Minibinder design against a Streptomyces ricin B lectin domain

The surface covered by this 79-residue minibinder was made mostly of loops, with a short stretch of strand, on a ricin B lectin domain-containing protein from Streptomyces. It mixed acidic and basic side chains with an exposed tyrosine and leucine. All structures and binding outcomes described here were computed rather than measured.

Target sequence: MSAPRKFALVLATAGLAAGGFAATAGSAHAAPQAHTFRASVQNYADDTNLDEYYGHQRGAVVLTRDAREAYQVFTFTSVGNPASGKYTIKGSHFGLCLAAKGPGQQIQQEACDVNKLSQQWKAGTVEQPTRIESVKFPGQVLQGNGLDRSVVTNQYTARSSQLWTLYTKD

Starting binder: MERLRRKLSDANISLESALRILNHPDFRKYINSDSVETTAKFKKFIDTQGKKLGFTPEQIKVLRSVFHQLREYMRELQQ

This is the structural model for those sequences.
Amino acid sequence: MSAPRKFALVLATAGLAAGGFAATAGSAHAAPQAHTFRASVQNYADDTNLDEYYGHQRGAVVLTRDAREAYQVFTFTSVGNPASGKYTIKGSHFGLCLAAKGPGQQIQQEACDVNKLSQQWKAGTVEQPTRIESVKFPGQVLQGNGLDRSVVTNQYTARSSQLWTLYTKD
Amino acid sequence: MERLRRKLSDANISLESALRILNHPDFRKYINSDSVETTAKFKKFIDTQGKKLGFTPEQIKVLRSVFHQLREYMRELQQ
């Protein structure tokens, strides 16, 4: 059982109410800061990673591929309150956001638009493989289909192909 | 299953060698399951048997990464 890395380094700035003068730290402390982190996204079924490169060349889909350093780091940026667990997911190389296209459909990489529900995803950031669920299509989660195959959304049934490990990059 | 054979061949793994691992009685009992628990057992089994058969760590990663295709192929053989 793997222990995922903590995301505490991003949250360290959120706790800056210390310093001996933050009299507003009580009932009126600052609103939560946006939470952003970078991670590779590994499919639990076969240890392949989300990869933006070849999918981009094939009509802007996303494939899972052998784990490697290039083209597999995604920036998760919170949508609204970070406690909601909602994120946009943006590839570091092309700067495009992952979008659900409907139940059962291949996801695509699109120009980022935070107002599009199709580009919003619920993901867990604590220890264990997490589902990554579409906000626009409730119950539809990211599902891998094997090495060098496109990623789709599909109805969640707790299959290992629908679970992902986020390996944070500091 | 041309894709499966090609992926294995690129890693210097024959399909026959991969099937030797997959035909082990302990693996065959999980062939129709993709739960988290059985997938963890499969990964451990691949690591153990791959090492015993002399596969490199890189070849074992390939074997793990083609799990979906290997399982589909074994199901076809059982029909």

In the starting model, binder Asp34, in a loop, met target Arg159 and Ser160. On the binder's fourth helix, Val36, Thr39 and Lys43 gathered around target Tyr44. Binder Lys43 and Arg64 both paired with target Asp47, while the fifth helix ran past target Asn145, Gly146 and Leu147. The first helix reached target Leu147 and Asp148. Each round made one binder substitution in the incumbent, the best design so far.

With D34K, the binder was predicted to hold the target far less firmly. Binder Asp34 had rested against target Arg159 and hydrogen-bonded to Ser160, partly backbone to backbone. The lysine variant could not be placed with confidence. A short, acidic side chain plausibly suited this spot beside an arginine, and lysine was neither.

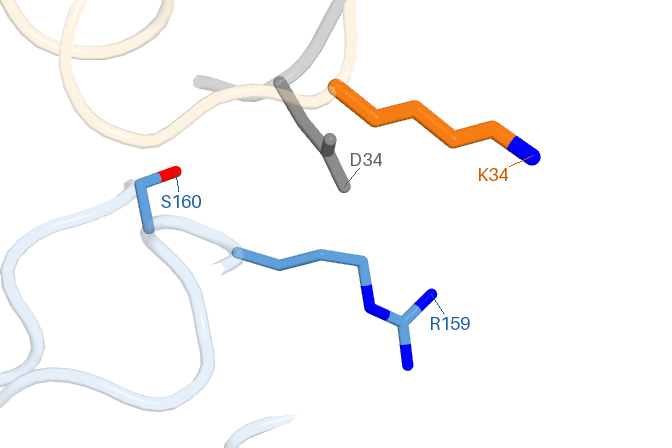
D34K laid onto the incumbent's pose near target Arg159 and Ser160, with the old side chain gray, the new one orange and target residues blue. These views use one predicted model apiece and draw its polar contacts as dashes; the text follows the consensus of the predictions, so the two can differ.

Applied to the starting binder, Q69L was predicted to be roughly neutral for binding. Binder Gln69, on the fifth helix, had only grazed target Gly146, Leu147 and Arg149, and leucine grazed Arg149 alone. Both residues fit well in helices, and there was apparently little contact to lose at this stage. The incumbent stayed.

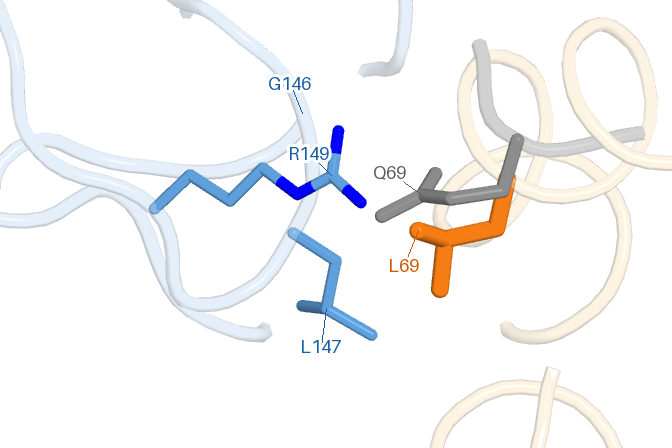
Q69L with target Gly146, Leu147 and Arg149.

Under V66D, the modelled interaction was disfavoured. Binder Val66, on the fifth helix, had lightly touched target Leu147, whereas aspartate made no lasting contact. The pose shifted, separating binder Lys7 from target Leu147 and binder His68 from target Asn145. Putting a charge in a hydrophobic position may have disturbed how the helices sat together.

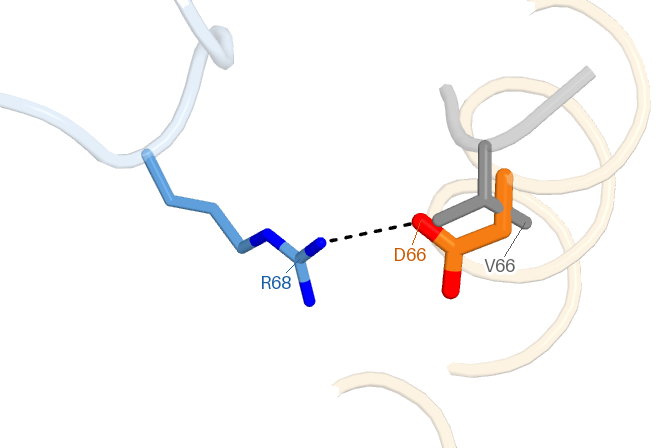
V66D near target Arg68, with the old binder laid onto the new pose.

In the K43E variant, the predicted interaction was greatly weakened. From the fourth helix, binder Lys43 had formed a salt bridge with target Asp47 and a hydrogen bond to the backbone of Tyr44. No reliable pose emerged with glutamate. It could replace neither bond and would face a like charge, which suggested that the site depended on lysine's amino group reaching these partners.

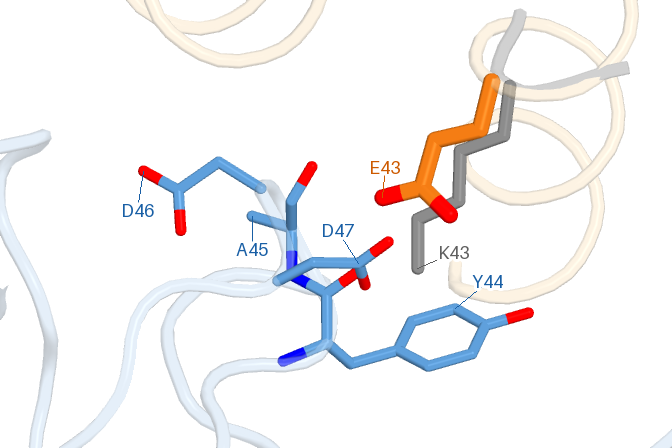
K43E laid onto the incumbent's pose beside target Tyr44, Ala45, Asp46 and Asp47.

With A40V, the binder was expected to grip the target much less firmly. Binder Ala40, on the fourth helix, had just brushed target Tyr44, and with valine the binder's placement became uncertain. The light contact may have concealed a tight space. Valine is bulkier than alanine, and its branching near the backbone also suits helices less well.

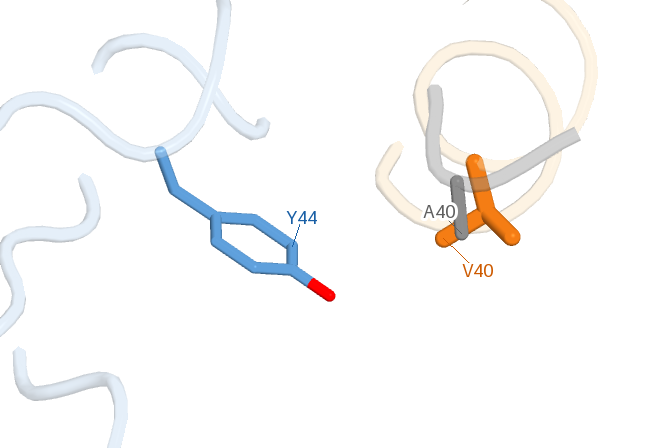
A40V beside target Tyr44.

Y30K was predicted to be beneficial for binding and gave a new incumbent. Neither tyrosine nor lysine at this position on the binder's third helix made steady contact with the target. Elsewhere, binder His68 gained a hydrogen bond to the backbone of target Asn145. The effect was presumably indirect, perhaps a small adjustment in how the binder sat.

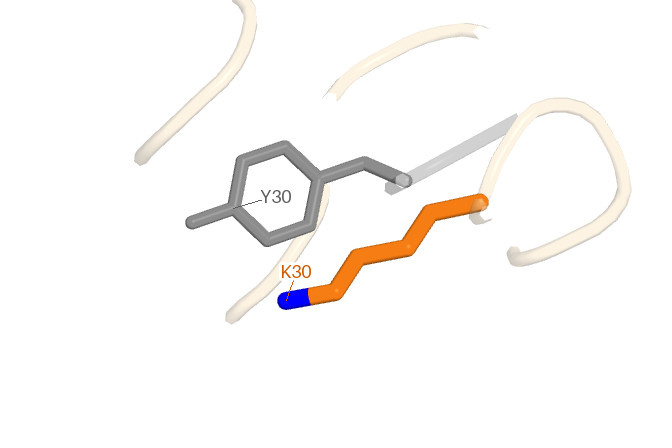
Y30K, with no target residue close enough to be drawn.

Under N12G, the computed interaction was favoured, and the substitution was carried forward alongside Y30K. Position 12 lay in a binder loop and had no persistent target contact before or after, so the contacts did not explain the gain. Glycine permits backbone angles that are difficult for other residues and may have eased the turn after the first helix.

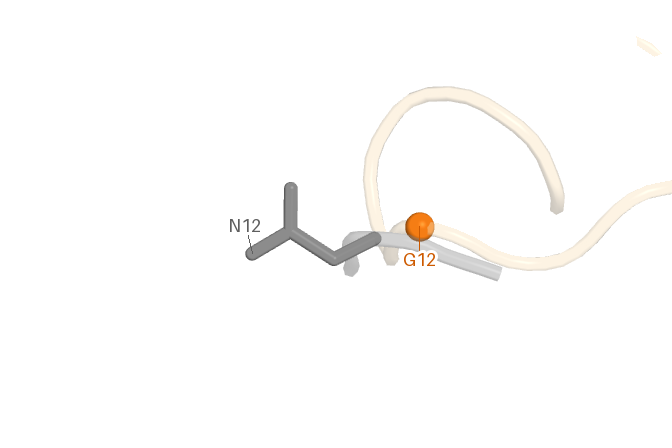
N12G, with no target residue near enough to show.

In the E72Q variant, the modelled interaction was much weakened. By now, binder Glu72 on the fifth helix formed a salt bridge with target Arg149. Glutamine kept no steady contact. Binder Gln69 also lost its contact with that arginine, and binder His68 its hydrogen bond to target Asn145. Since glutamine is nearly the same shape as glutamate, the negative charge was probably what secured this part of the helix.

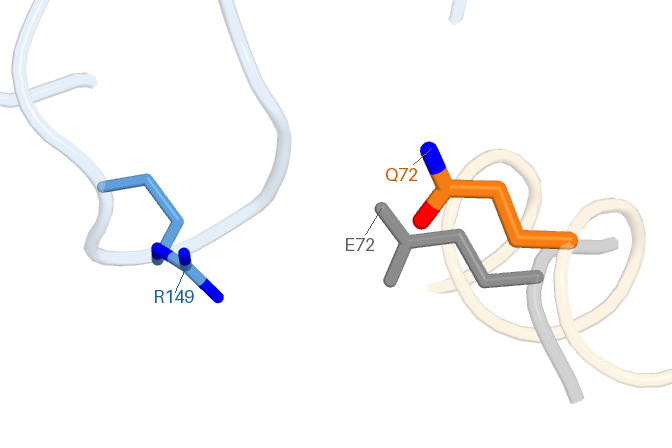
E72Q beside target Arg149.

With K43R, the binder was predicted to hold the target far more loosely. Arginine preserved the positive charge with which binder Lys43 had engaged target Asp47 and the Tyr44 backbone, yet the variant found no dependable pose. Charge alone was evidently insufficient. Arginine's longer reach and broad, flat end may not have fitted where lysine's compact amino group did.

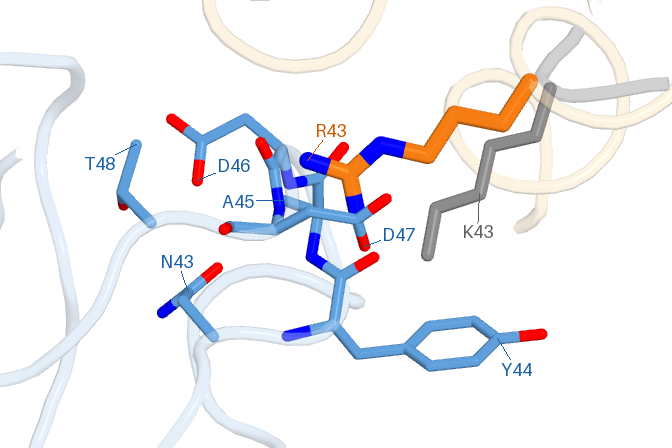
K43R laid onto the incumbent's pose beside the target stretch from Asn43 to Thr48.

Applied to the incumbent, R64Y was predicted to be highly detrimental to binding. Binder Arg64 had reached from the fifth helix to form a salt bridge with target Asp47. With tyrosine, the complex could not be modelled confidently. A neutral ring could not replace that pairing, and this acidic patch seemed to need a positive partner at position 64 as well as at 43.

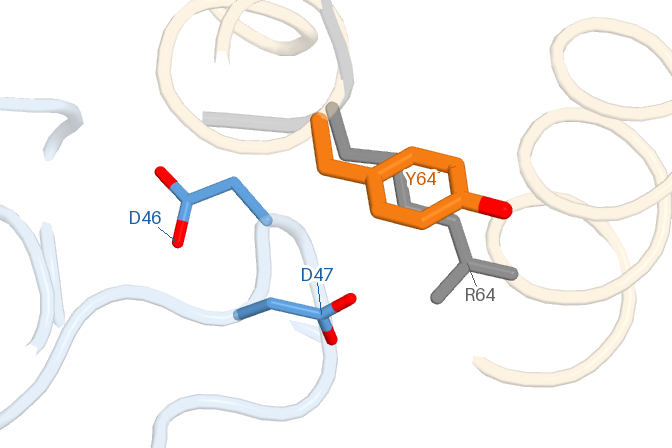
R64Y laid onto the incumbent's pose near target Asp46 and Asp47.

Under H68L, the predicted interaction was favoured, and this variant became the incumbent. Binder His68, on the fifth helix, had lain against target Asn145 and Gly146 and hydrogen-bonded to the Asn145 backbone. Leucine gave up Asn145, kept Gly146 and settled against target Ala45 and Asp46. It thus spanned two target loops, and a nonpolar fit between them appeared to be worth more than the lost hydrogen bond.

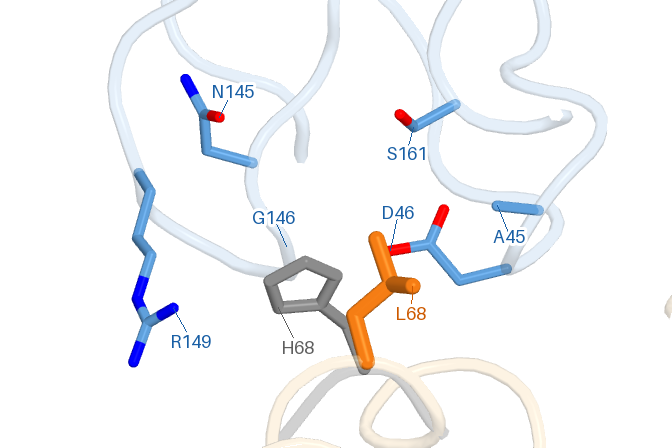
H68L among target Ala45, Asp46, Asn145, Gly146, Arg149 and Ser161.

In the S35E variant, the computed interaction was severely weakened. Binder Ser35, next to Asp34 in the loop, had only skimmed target Ala158 and Ser160. Glutamate left the binder without a convincing placement. The larger, charged side chain may have crowded the close approach of the binder and target backbones here.

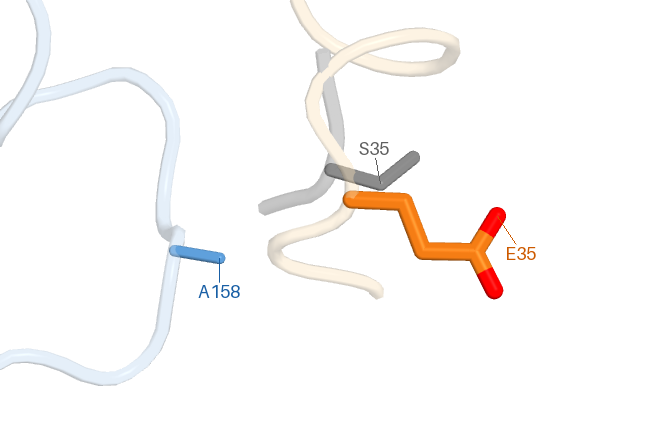
S35E laid onto the incumbent's pose near target Ala158.

With Y73E, the binder was expected to hold the target much less firmly. Neither residue at this fifth-helix position touched the target steadily, but the pose moved. Binder Lys7 lost target Leu147, and binder Thr39 and Leu68 lost target Ala45. New contacts did not compensate: binder Lys43 leaned on target Tyr44, binder Leu68 met target Asp47, and binder Gln69 hydrogen-bonded to target Asp66. The tyrosine may have supported the binder's own fold.

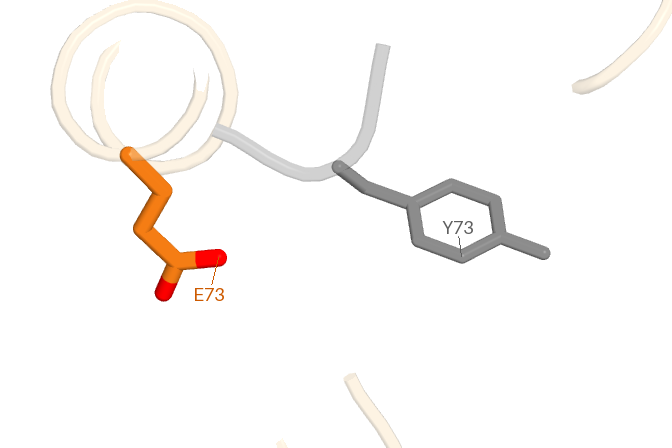
Y73E with the old binder laid onto the new pose and no target residue close enough to be drawn.

S17D was predicted to be about neutral for binding, and the incumbent was retained. On the binder's second helix, neither serine nor aspartate had a lasting target contact. An added negative charge was apparently tolerated here but had nothing on the target to pair with.

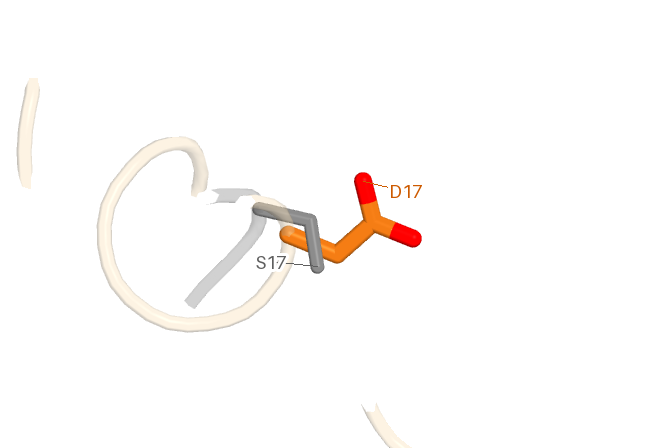
S17D, with no target residue near enough to show.

Under Q69P, the modelled interaction was strongly disfavoured. Binder Gln69 was more engaged than it had been at the start, lying against target Gly146 and Arg149 and hydrogen-bonding to the Leu147 backbone. The proline variant had no trustworthy pose. Because leucine had been tolerated earlier, disruption of the fifth helix, where proline cannot donate a backbone hydrogen bond, seemed likelier than loss of the amide alone. The two substitutions were, however, made in different incumbents.

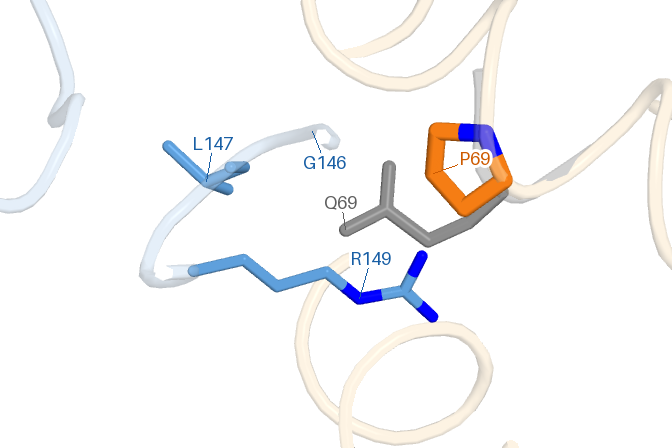
Q69P laid onto the incumbent's pose beside target Gly146, Leu147 and Arg149.

In the D34Y variant, the predicted interaction was greatly weakened. Tyrosine kept the binder loop's hydrogen bonds to target Ser160, but the contact with target Arg159 disappeared and the pose shifted. Those hydrogen bonds were therefore not enough. As with lysine, the result suggested that aspartate's small size, its charge or both mattered beside the arginine.

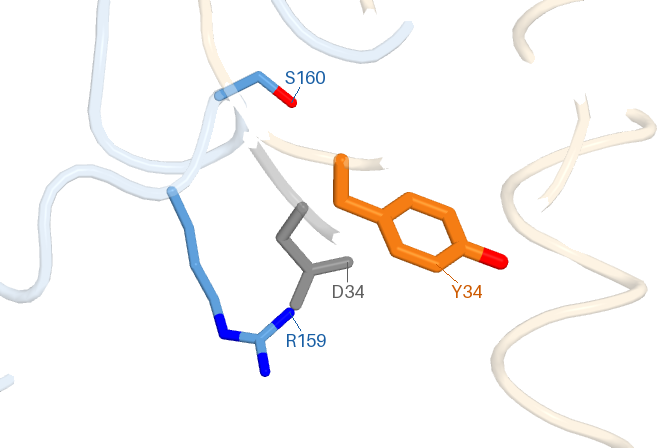
D34Y with target Arg159 and Ser160.

With E72W, the binder's computed hold on the target was far weaker. The salt bridge from binder Glu72 to target Arg149 was gone, and the binder adopted a different pose, with tryptophan against target Ser40, Val73, Thr168 and Lys169. These contacts belonged to a poorer arrangement. Like glutamine, tryptophan lacked the charge that seemed to keep the helix in place.

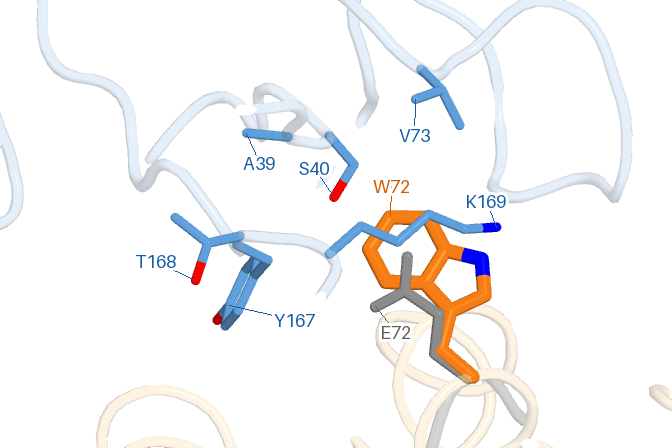
E72W near target Ala39, Ser40, Val73, Tyr167, Thr168 and Lys169, with the old binder laid onto the new pose.

Applied to the incumbent, K43Y was predicted to be very detrimental to binding. The bonds from binder Lys43 to target Asp47 and the Tyr44 backbone gave way to an uncertain pose. An acidic, a larger basic and an aromatic replacement had now all fared badly, pointing to a need for both lysine's charge and its slender shape.

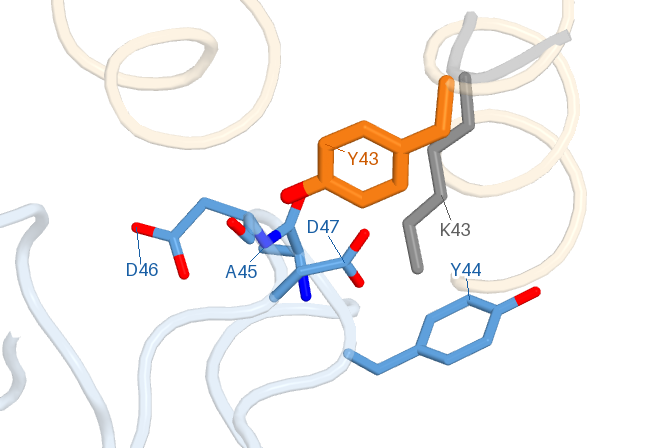
K43Y laid onto the incumbent's pose beside target Tyr44, Ala45, Asp46 and Asp47.

The best design carried Y30K, N12G and H68L. It was predicted to bind far better than the start, with a confidently modelled interface. Of these substitutions, only H68L touched the target steadily.

Final binder: MERLRRKLSDAGISLESALRILNHPDFRKKINSDSVETTAKFKKFIDTQGKKLGFTPEQIKVLRSVFLQLREYMRELQQ

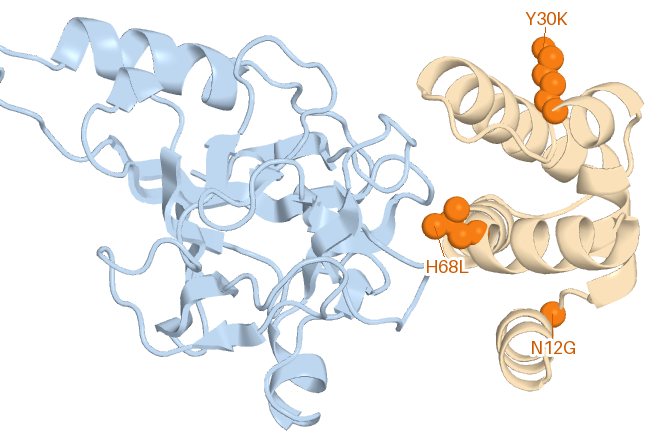
The final complex, with the target pale blue, the binder pale orange and the side chains that differ from the start shown as orange spheres.

The predictions favoured a binder that answered this target's charges closely: Lys43 and Arg64 facing target Asp47, Glu72 facing target Arg149, and Asp34 beside target Arg159 and Ser160. Between these anchors, they preferred leucine to histidine at binder position 68, against target Ala45, Asp46 and Gly146. Binder Gln69 also met the target in the best design, though leucine was tolerated there early on. Binder Val36 and Thr39 covered target Tyr44, and binder Lys7 and Ser65 covered target Leu147, but these positions were never varied.

Around that interface, the predictions favoured keeping binder Ser35 and Ala40 small, retaining Val66 and Tyr73, and using Gly12 and Lys30 away from the target. They disfavoured larger side chains at binder positions 34, 35 and 40, acidic ones at 66 and 73, proline at 69, and loss of the anchoring charges. At position 43, even the conservative change from lysine to arginine was predicted to be costly.